# Nanobody design against threonylcarbamoyl-AMP synthase

This site on threonylcarbamoyl-AMP synthase from Stenotrophomonas maltophilia mixes basic side chains, nonpolar patches and exposed loop backbone. A binder has to cover the nonpolar surface while compensating polar groups for the water they lose. All structures and outcomes here are computed predictions, with no assay behind them.

Target sequence: MKELTLDSAVATLRAGGVIAYPTEAVWGLGCDPSHEAAVHMVLRLKQRPIEKGMILVAADLAQLEGWVRLQALPDARQRAVLASWPGANTWILPAGPRAQPWVTGEHSGIAVRISAHPLVAELCRAWGGPLVSTSANLAGEPPARRREELDPRLLRLLDGILDGETGGLAQPTPIRDALSGNVLRS

Starting nanobody: EVQLVESGGGVVQPGGSLRLSCAASGFTFSLYAMAWYRQAAGIERELIASIYRRGITEYVDSVKGRFTISRDNSENTMYLQMNSLRAEDTGLYYCARIEDDGGYYEYWGQGTLVTVSS

The two are predicted to dock like this:
């Protein structure tokens, strides 16, 4: 298992690698969302059908440029989304032209958040864009809240770990559909 | 197609017990983590209990010690045993298949109503 610094994590992501890193509630897996082979590796690790789509995490709204069409929402919905960020709130937004099928799956929208978690934000800033974010666990197994809970079988398949602490949120972030207003995860 | 059917809800007095069932079909039940959610009037659905494929369970504090989640993989059924019921436990109870992609919950049952009143 390779211990990453911020700089080596960025280099690993650029090479199409998959890394583990802490997030608001649980440890996450991340990769470059533009790197098709990397996203497929995450899908394979999670035994996740491509149709389900992926969540992206970013440090600021500028990093989501081209990935989402925020202006496709009514003004009040745009304000609600932006007021929740940075923060532990995931929104499904209309997908923009950078959002490829391996990220959107069968959906017309894409799930995104602007994270207030210091390490997540720092990683996204150093990376220079959004990252895939999904829980760091084998299919059907519990998510890891502490580093020692990460499954060694999973860790042997990763390209590295960026060490840190989860943010202490008791549950994964809520997910809301910004166009419909439907709550998908609370 | 994935189907989840809840049953076992009803009216019960405070301090009473109920056992909810979730019959699952259309997927390989034993490979998935499963959960119970509840929705009180005017409140968003909340996760109350989870059971993972190898039997590990998790509960929110408000039900810990009173509710027990279990599963029978041979019958494709998940259960929720609810003891020491309180008025605040009143609500619509849903079973869900946990998706391993950061928590999208695309497969829900229709729910079963639990009413705790004197």

Numbering runs sequentially along each chain, without an antibody scheme. Each variant is compared with the working design, the best so far.

## 1. L31T and Y104W

Predicted binding is essentially unchanged by L31T and Y104W. Binder position 31 in CDR1 only grazes target Gly140 either way. In CDR3, Trp104 keeps tyrosine's contacts with target Ile92 and Ala111 but trades Ile175 and Leu184 for His107, Gly109 and Ile110. The starting design stays.

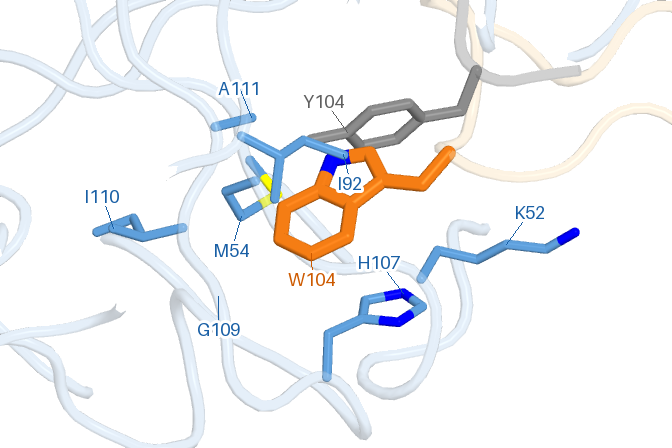
Y104W near target Ile92, His107 and Ala111, with the old side chain gray, the new one orange and target residues blue. These views use one predicted model apiece and draw its polar contacts as dashes; the text follows the consensus of the predictions, so the two can differ.

## 2. Y52H and G103Q

With Y52H and G103Q, the nanobody is predicted to bind far worse. Its CDR2 Tyr52 lies against target Glu141, Pro142 and Pro143, while Gly103 in CDR3 skims Ile175 and Arg185. The variant cannot be placed reliably, so neither swap can be singled out.

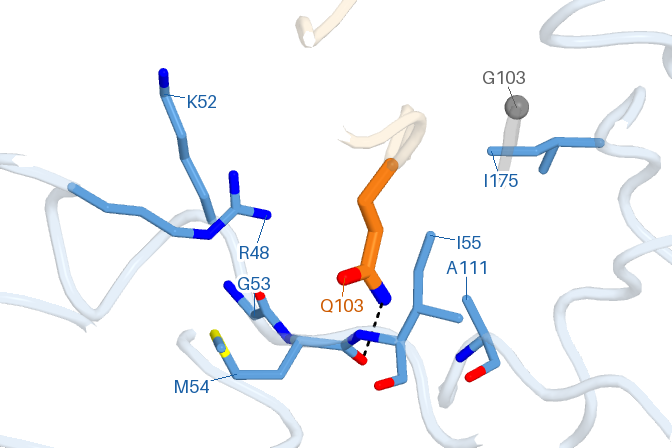
G103Q near target Met54, Ile55 and Ala111, with the old binder laid onto the new pose.

## 3. R53K and G103P

The predicted effect of R53K and G103P is positive, and both enter the working design. In CDR2, Lys53 preserves arginine's hydrogen bonds to the target backbone at Ala139 and Gly140. Binder Pro103 nestles against target Gly53, Met54, Ile55, Ile92 and Ala111, and the salt bridge to target Arg48 passes from binder Asp101 to Asp100. Proline plausibly fills a nonpolar hollow and stiffens the loop, though the swaps are not tested apart here.

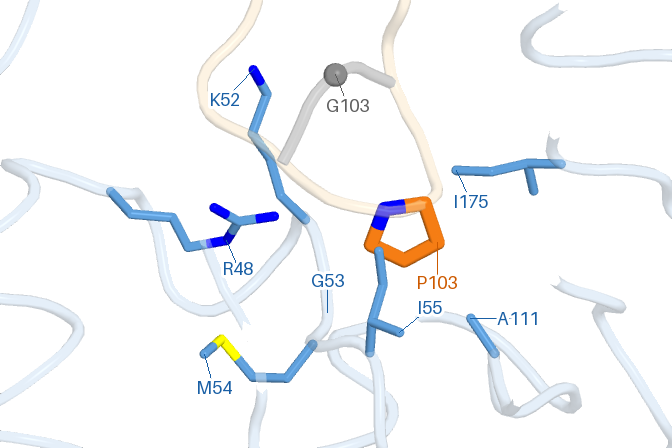
G103P near target Gly53, Met54 and Ile55, with the old binder laid onto the new pose.

## 4. R54D and E99W

R54D and E99W sharply reduce predicted binding. They remove the salt bridges from CDR2 Arg54 to target Glu141 and from CDR3 Glu99 to target Lys52. Lost charge pairing is a likely cause, but no dependable model of the complex emerges.

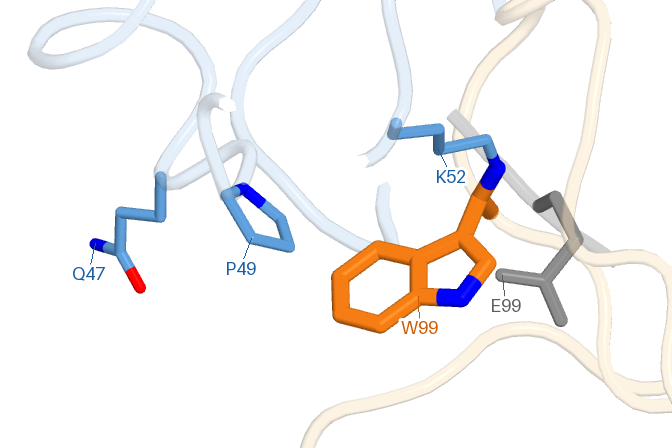
E99W beside target Gln47, Pro49 and Lys52.

## 5. D101H and Y105W

The CDR3 pair D101H and Y105W scores level with the working design and is not kept. Binder Asp101 bonds to target Arg185 and around Thr134 and Ser135, whereas His101 rests against Arg48, Pro49 and Lys52. Binder Trp105 gives up tyrosine's contacts with target Lys52, Glu106 and His107. A new hydrogen bond from binder Asp100 to target Ser135 may partly compensate.

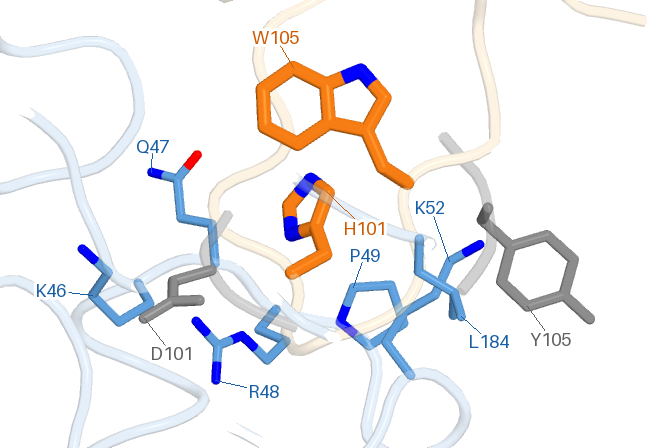
D101H and Y105W with target Arg48, Lys52 and Leu184, the old binder laid onto the new pose.

## 6. E106Y

E106Y improves predicted binding and is carried forward. The binder's CDR3 Glu106 already touches target Leu184 and Arg185. Tyrosine also reaches Ile175 and hydrogen-bonds to Arg185, suggesting that a ring with a polar tip suits this mixed surface.

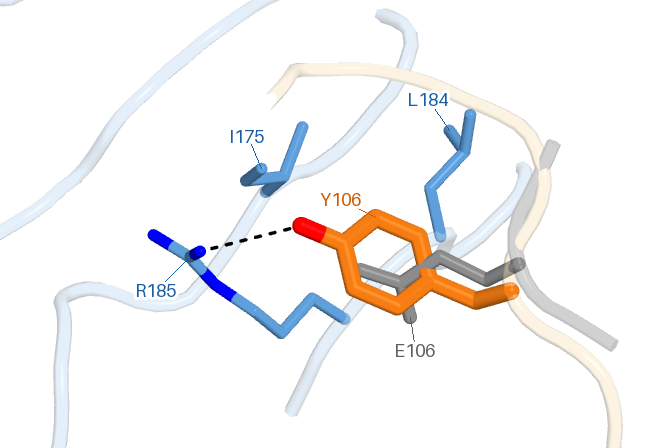
E106Y beside target Ile175, Leu184 and Arg185.

## 7. K53R and Y106G

Together, K53R and Y106G score below the working design. Binder Arg53 makes the same backbone bonds as lysine, while Gly106 has no lasting contact with the target. Removing that side chain entirely, and perhaps loosening CDR3, seems the likelier cause.

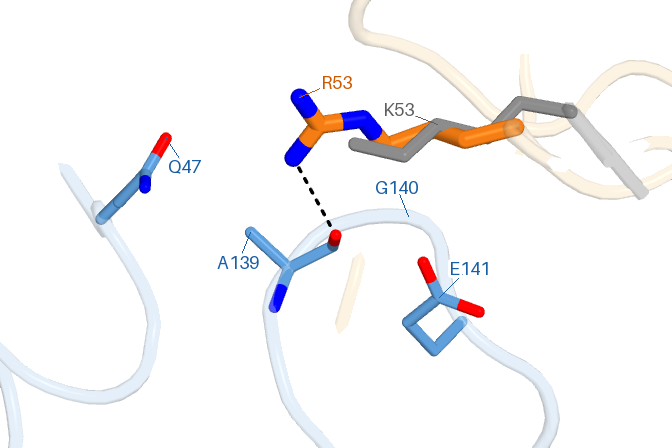
K53R beside target Ala139, Gly140 and Glu141.

## 8. E58W and Y105D

For E58W with Y105D, the predicted effect is negative. In CDR2, Glu58 only brushes target Pro142, whereas Trp58 leans on Arg145. Binder Asp105 forms salt bridges with target Arg48 and Lys52 but loses tyrosine's hydrogen bonds to target Glu106 and His107. Binder Asp100 also loses its bridge to Arg48, so the added acid may simply compete for a partner.

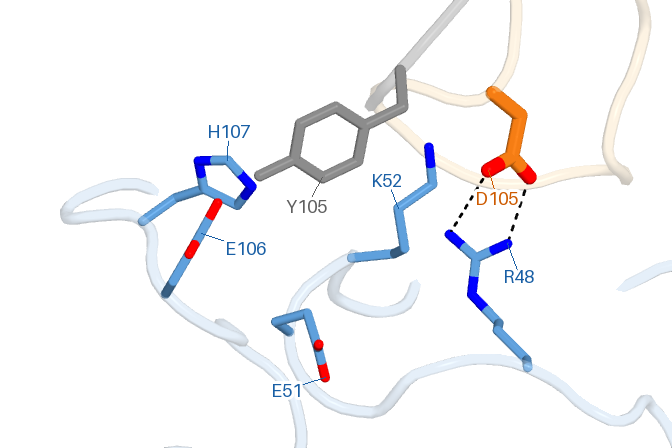
Y105D among target Arg48, Lys52, Glu106 and His107.

## 9. K53S and E58Q

The variant carrying K53S and E58Q is predicted to bind worse. Binder Ser53 bonds to target Gly140 and Glu141 but no longer to Ala139, and its neighbor Arg54 loses the salt bridge to Glu141. Binder Gln58 stays at the fringe of target Pro142. A longer side chain at 53 may hold this region together better.

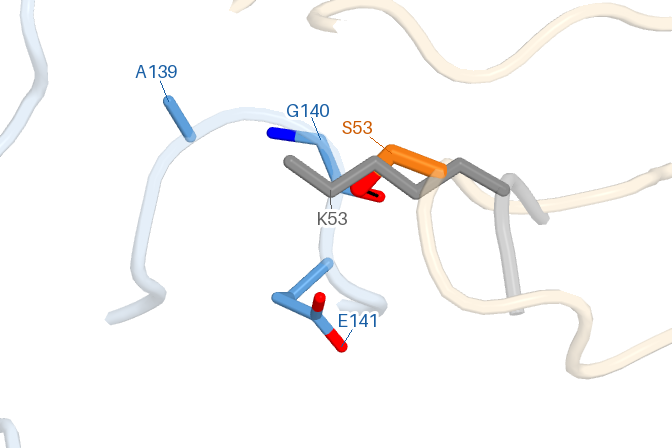
K53S beside target Ala139, Gly140 and Glu141.

## 10. A33G and Y106S

A33G and Y106S leave predicted binding about the same, and neither is kept. CDR1 position 33 remains in faint contact with target Gly140. Binder Ser106 loses the ring's packing but hydrogen-bonds to the backbone of target Leu184, which glycine's missing side chain could not do.

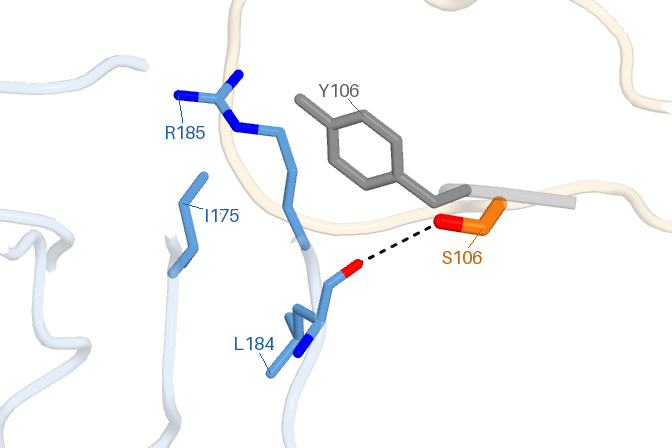
Y106S beside target Ile175, Leu184 and Arg185.

## 11. G102S and Y106E

Combining G102S and Y106E has a positive predicted effect, giving a new working design. In CDR3, Ser102 settles against target Arg48, which glycine only skims, and framework Arg45 regains a backbone hydrogen bond to target Ser186. Binder Glu106 loses tyrosine's contacts and sits near the target's own Glu106, which hardly explains a gain. Because position 106 is back to its starting residue, only Ser102 separates this design from variant 3, pointing to serine as the useful swap.

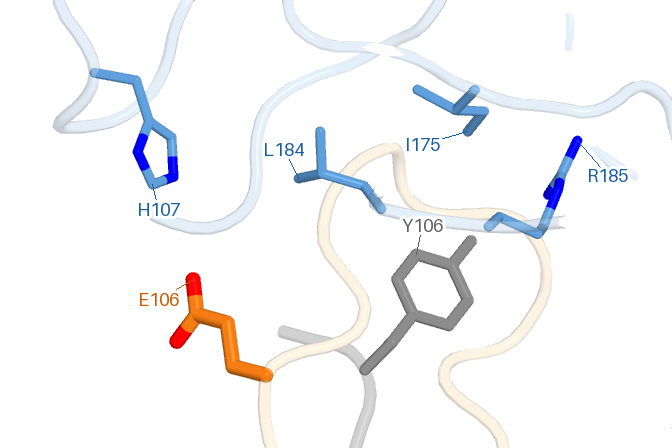
Y106E near target His107, Ile175, Leu184 and Arg185.

## 12. Y52A and Y107N

Y52A with Y107N scores far below the working design, and its placement on the target is uncertain. Binder Tyr107 in CDR3 has only a glancing contact with target Lys52, so the likelier loss is the Tyr52 ring over target Glu141, Pro142 and Pro143.

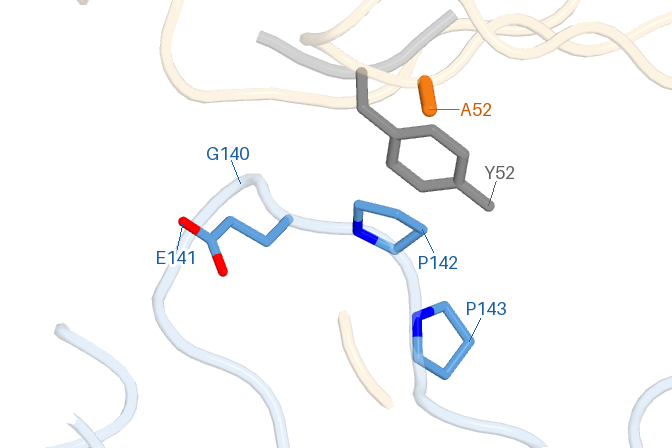
Y52A beside target Glu141, Pro142 and Pro143.

## 13. A33N and Y52L

Under A33N and Y52L, predicted binding is greatly reduced, and no trustworthy pose results. Leucine lacks the flat aromatic face that binder Tyr52 offers the target's prolines. Asparagine may also crowd the spot where binder Ala33 now meets target Gly140, so either swap could be responsible.

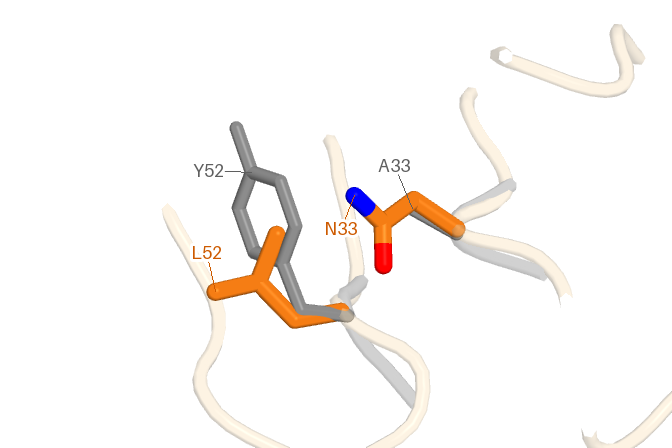
Y52L and A33N, with the old binder laid onto the new pose.

## 14. K53R

Alone, K53R has a neutral predicted effect, and lysine stays. Both residues hydrogen-bond to the target backbone at Ala139 and Gly140. This equivalence suggests that G103P drives the gain in variant 3 and Y106G the loss in variant 7.

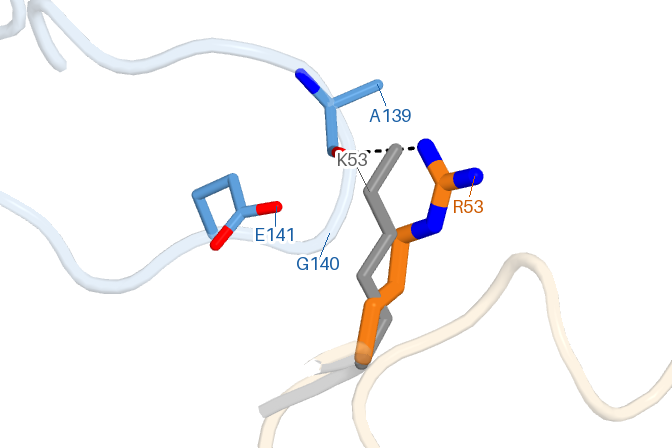
K53R with target Ala139, Gly140 and Glu141.

## 15. Y104H

The Y104H variant is predicted to bind about as well as the working design, which stands. Binder His104 retains contact with target Ile92 and His107 but loses Leu184. As with tryptophan earlier, a different ring appears to serve.

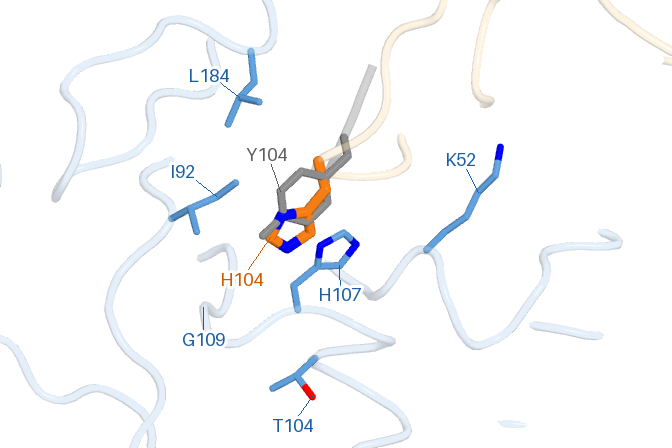
Y104H near target Ile92, His107 and Leu184.

## 16. L31D

L31D makes little difference to predicted binding and is not adopted. Like leucine, binder Asp31 scarcely reaches target Gly140, consistent with a tolerant position at the rim.

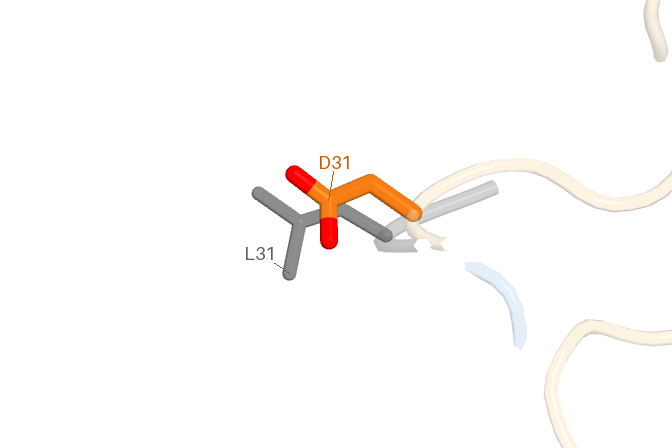
L31D on the binder, with no target residue close enough to draw.

## 17. A33E

The predicted effect of A33E is strongly negative. Binder Ala33 fits against target Gly140, whereas glutamate hardly engages it. Binder Lys53 gains a salt bridge to target Glu141, but binder Glu58 and Glu99 lose theirs to target Arg145 and Lys52. A long, charged side chain probably cannot fit here without shifting the interface.

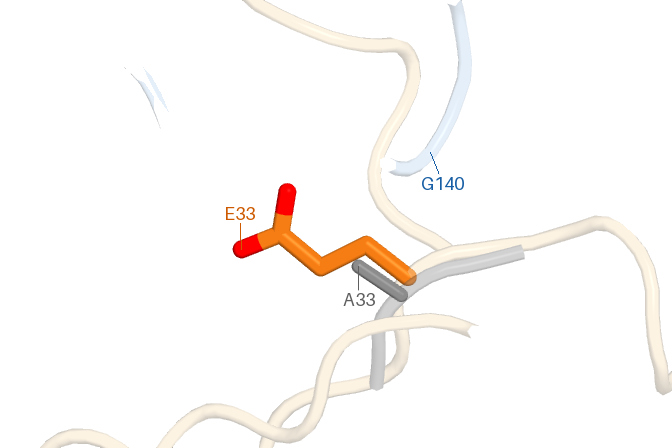
A33E beside target Gly140.

## The final design and what the target wants

The best design is variant 11, which carries R53K, G102S and G103P and is predicted to bind far better than the start.

Final sequence: EVQLVESGGGVVQPGGSLRLSCAASGFTFSLYAMAWYRQAAGIERELIASIYKRGITEYVDSVKGRFTISRDNSENTMYLQMNSLRAEDTGLYYCARIEDDSPYYEYWGQGTLVTVSS

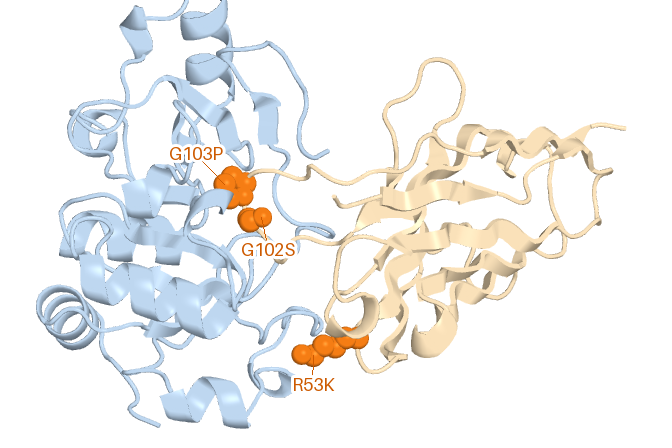
The final complex, with the target pale blue, the binder pale orange and side chains that differ from the start as orange spheres.

In CDR3, the predictions favor proline at 103 for the hollow around target Met54, Ile55 and Ala111, and serine at 102 against target Arg48. Binder position 104 accepts several rings, and 106 works with glutamate, tyrosine or serine, depending on the other swaps.

Along the target loop from Ala139 to Pro143, they favor a binder with tyrosine at 52, lysine or arginine at 53 and a small residue at 33, while 31 is permissive. They also favor keeping binder Arg54 and Glu99 paired with target Glu141 and Lys52.

The clearest thing to avoid is glutamate at binder position 33. On the evidence of paired swaps only, the predictions also disfavor replacing Tyr52, breaking those charge pairs, shortening Lys53, or placing aspartate at 105 or glycine at 106.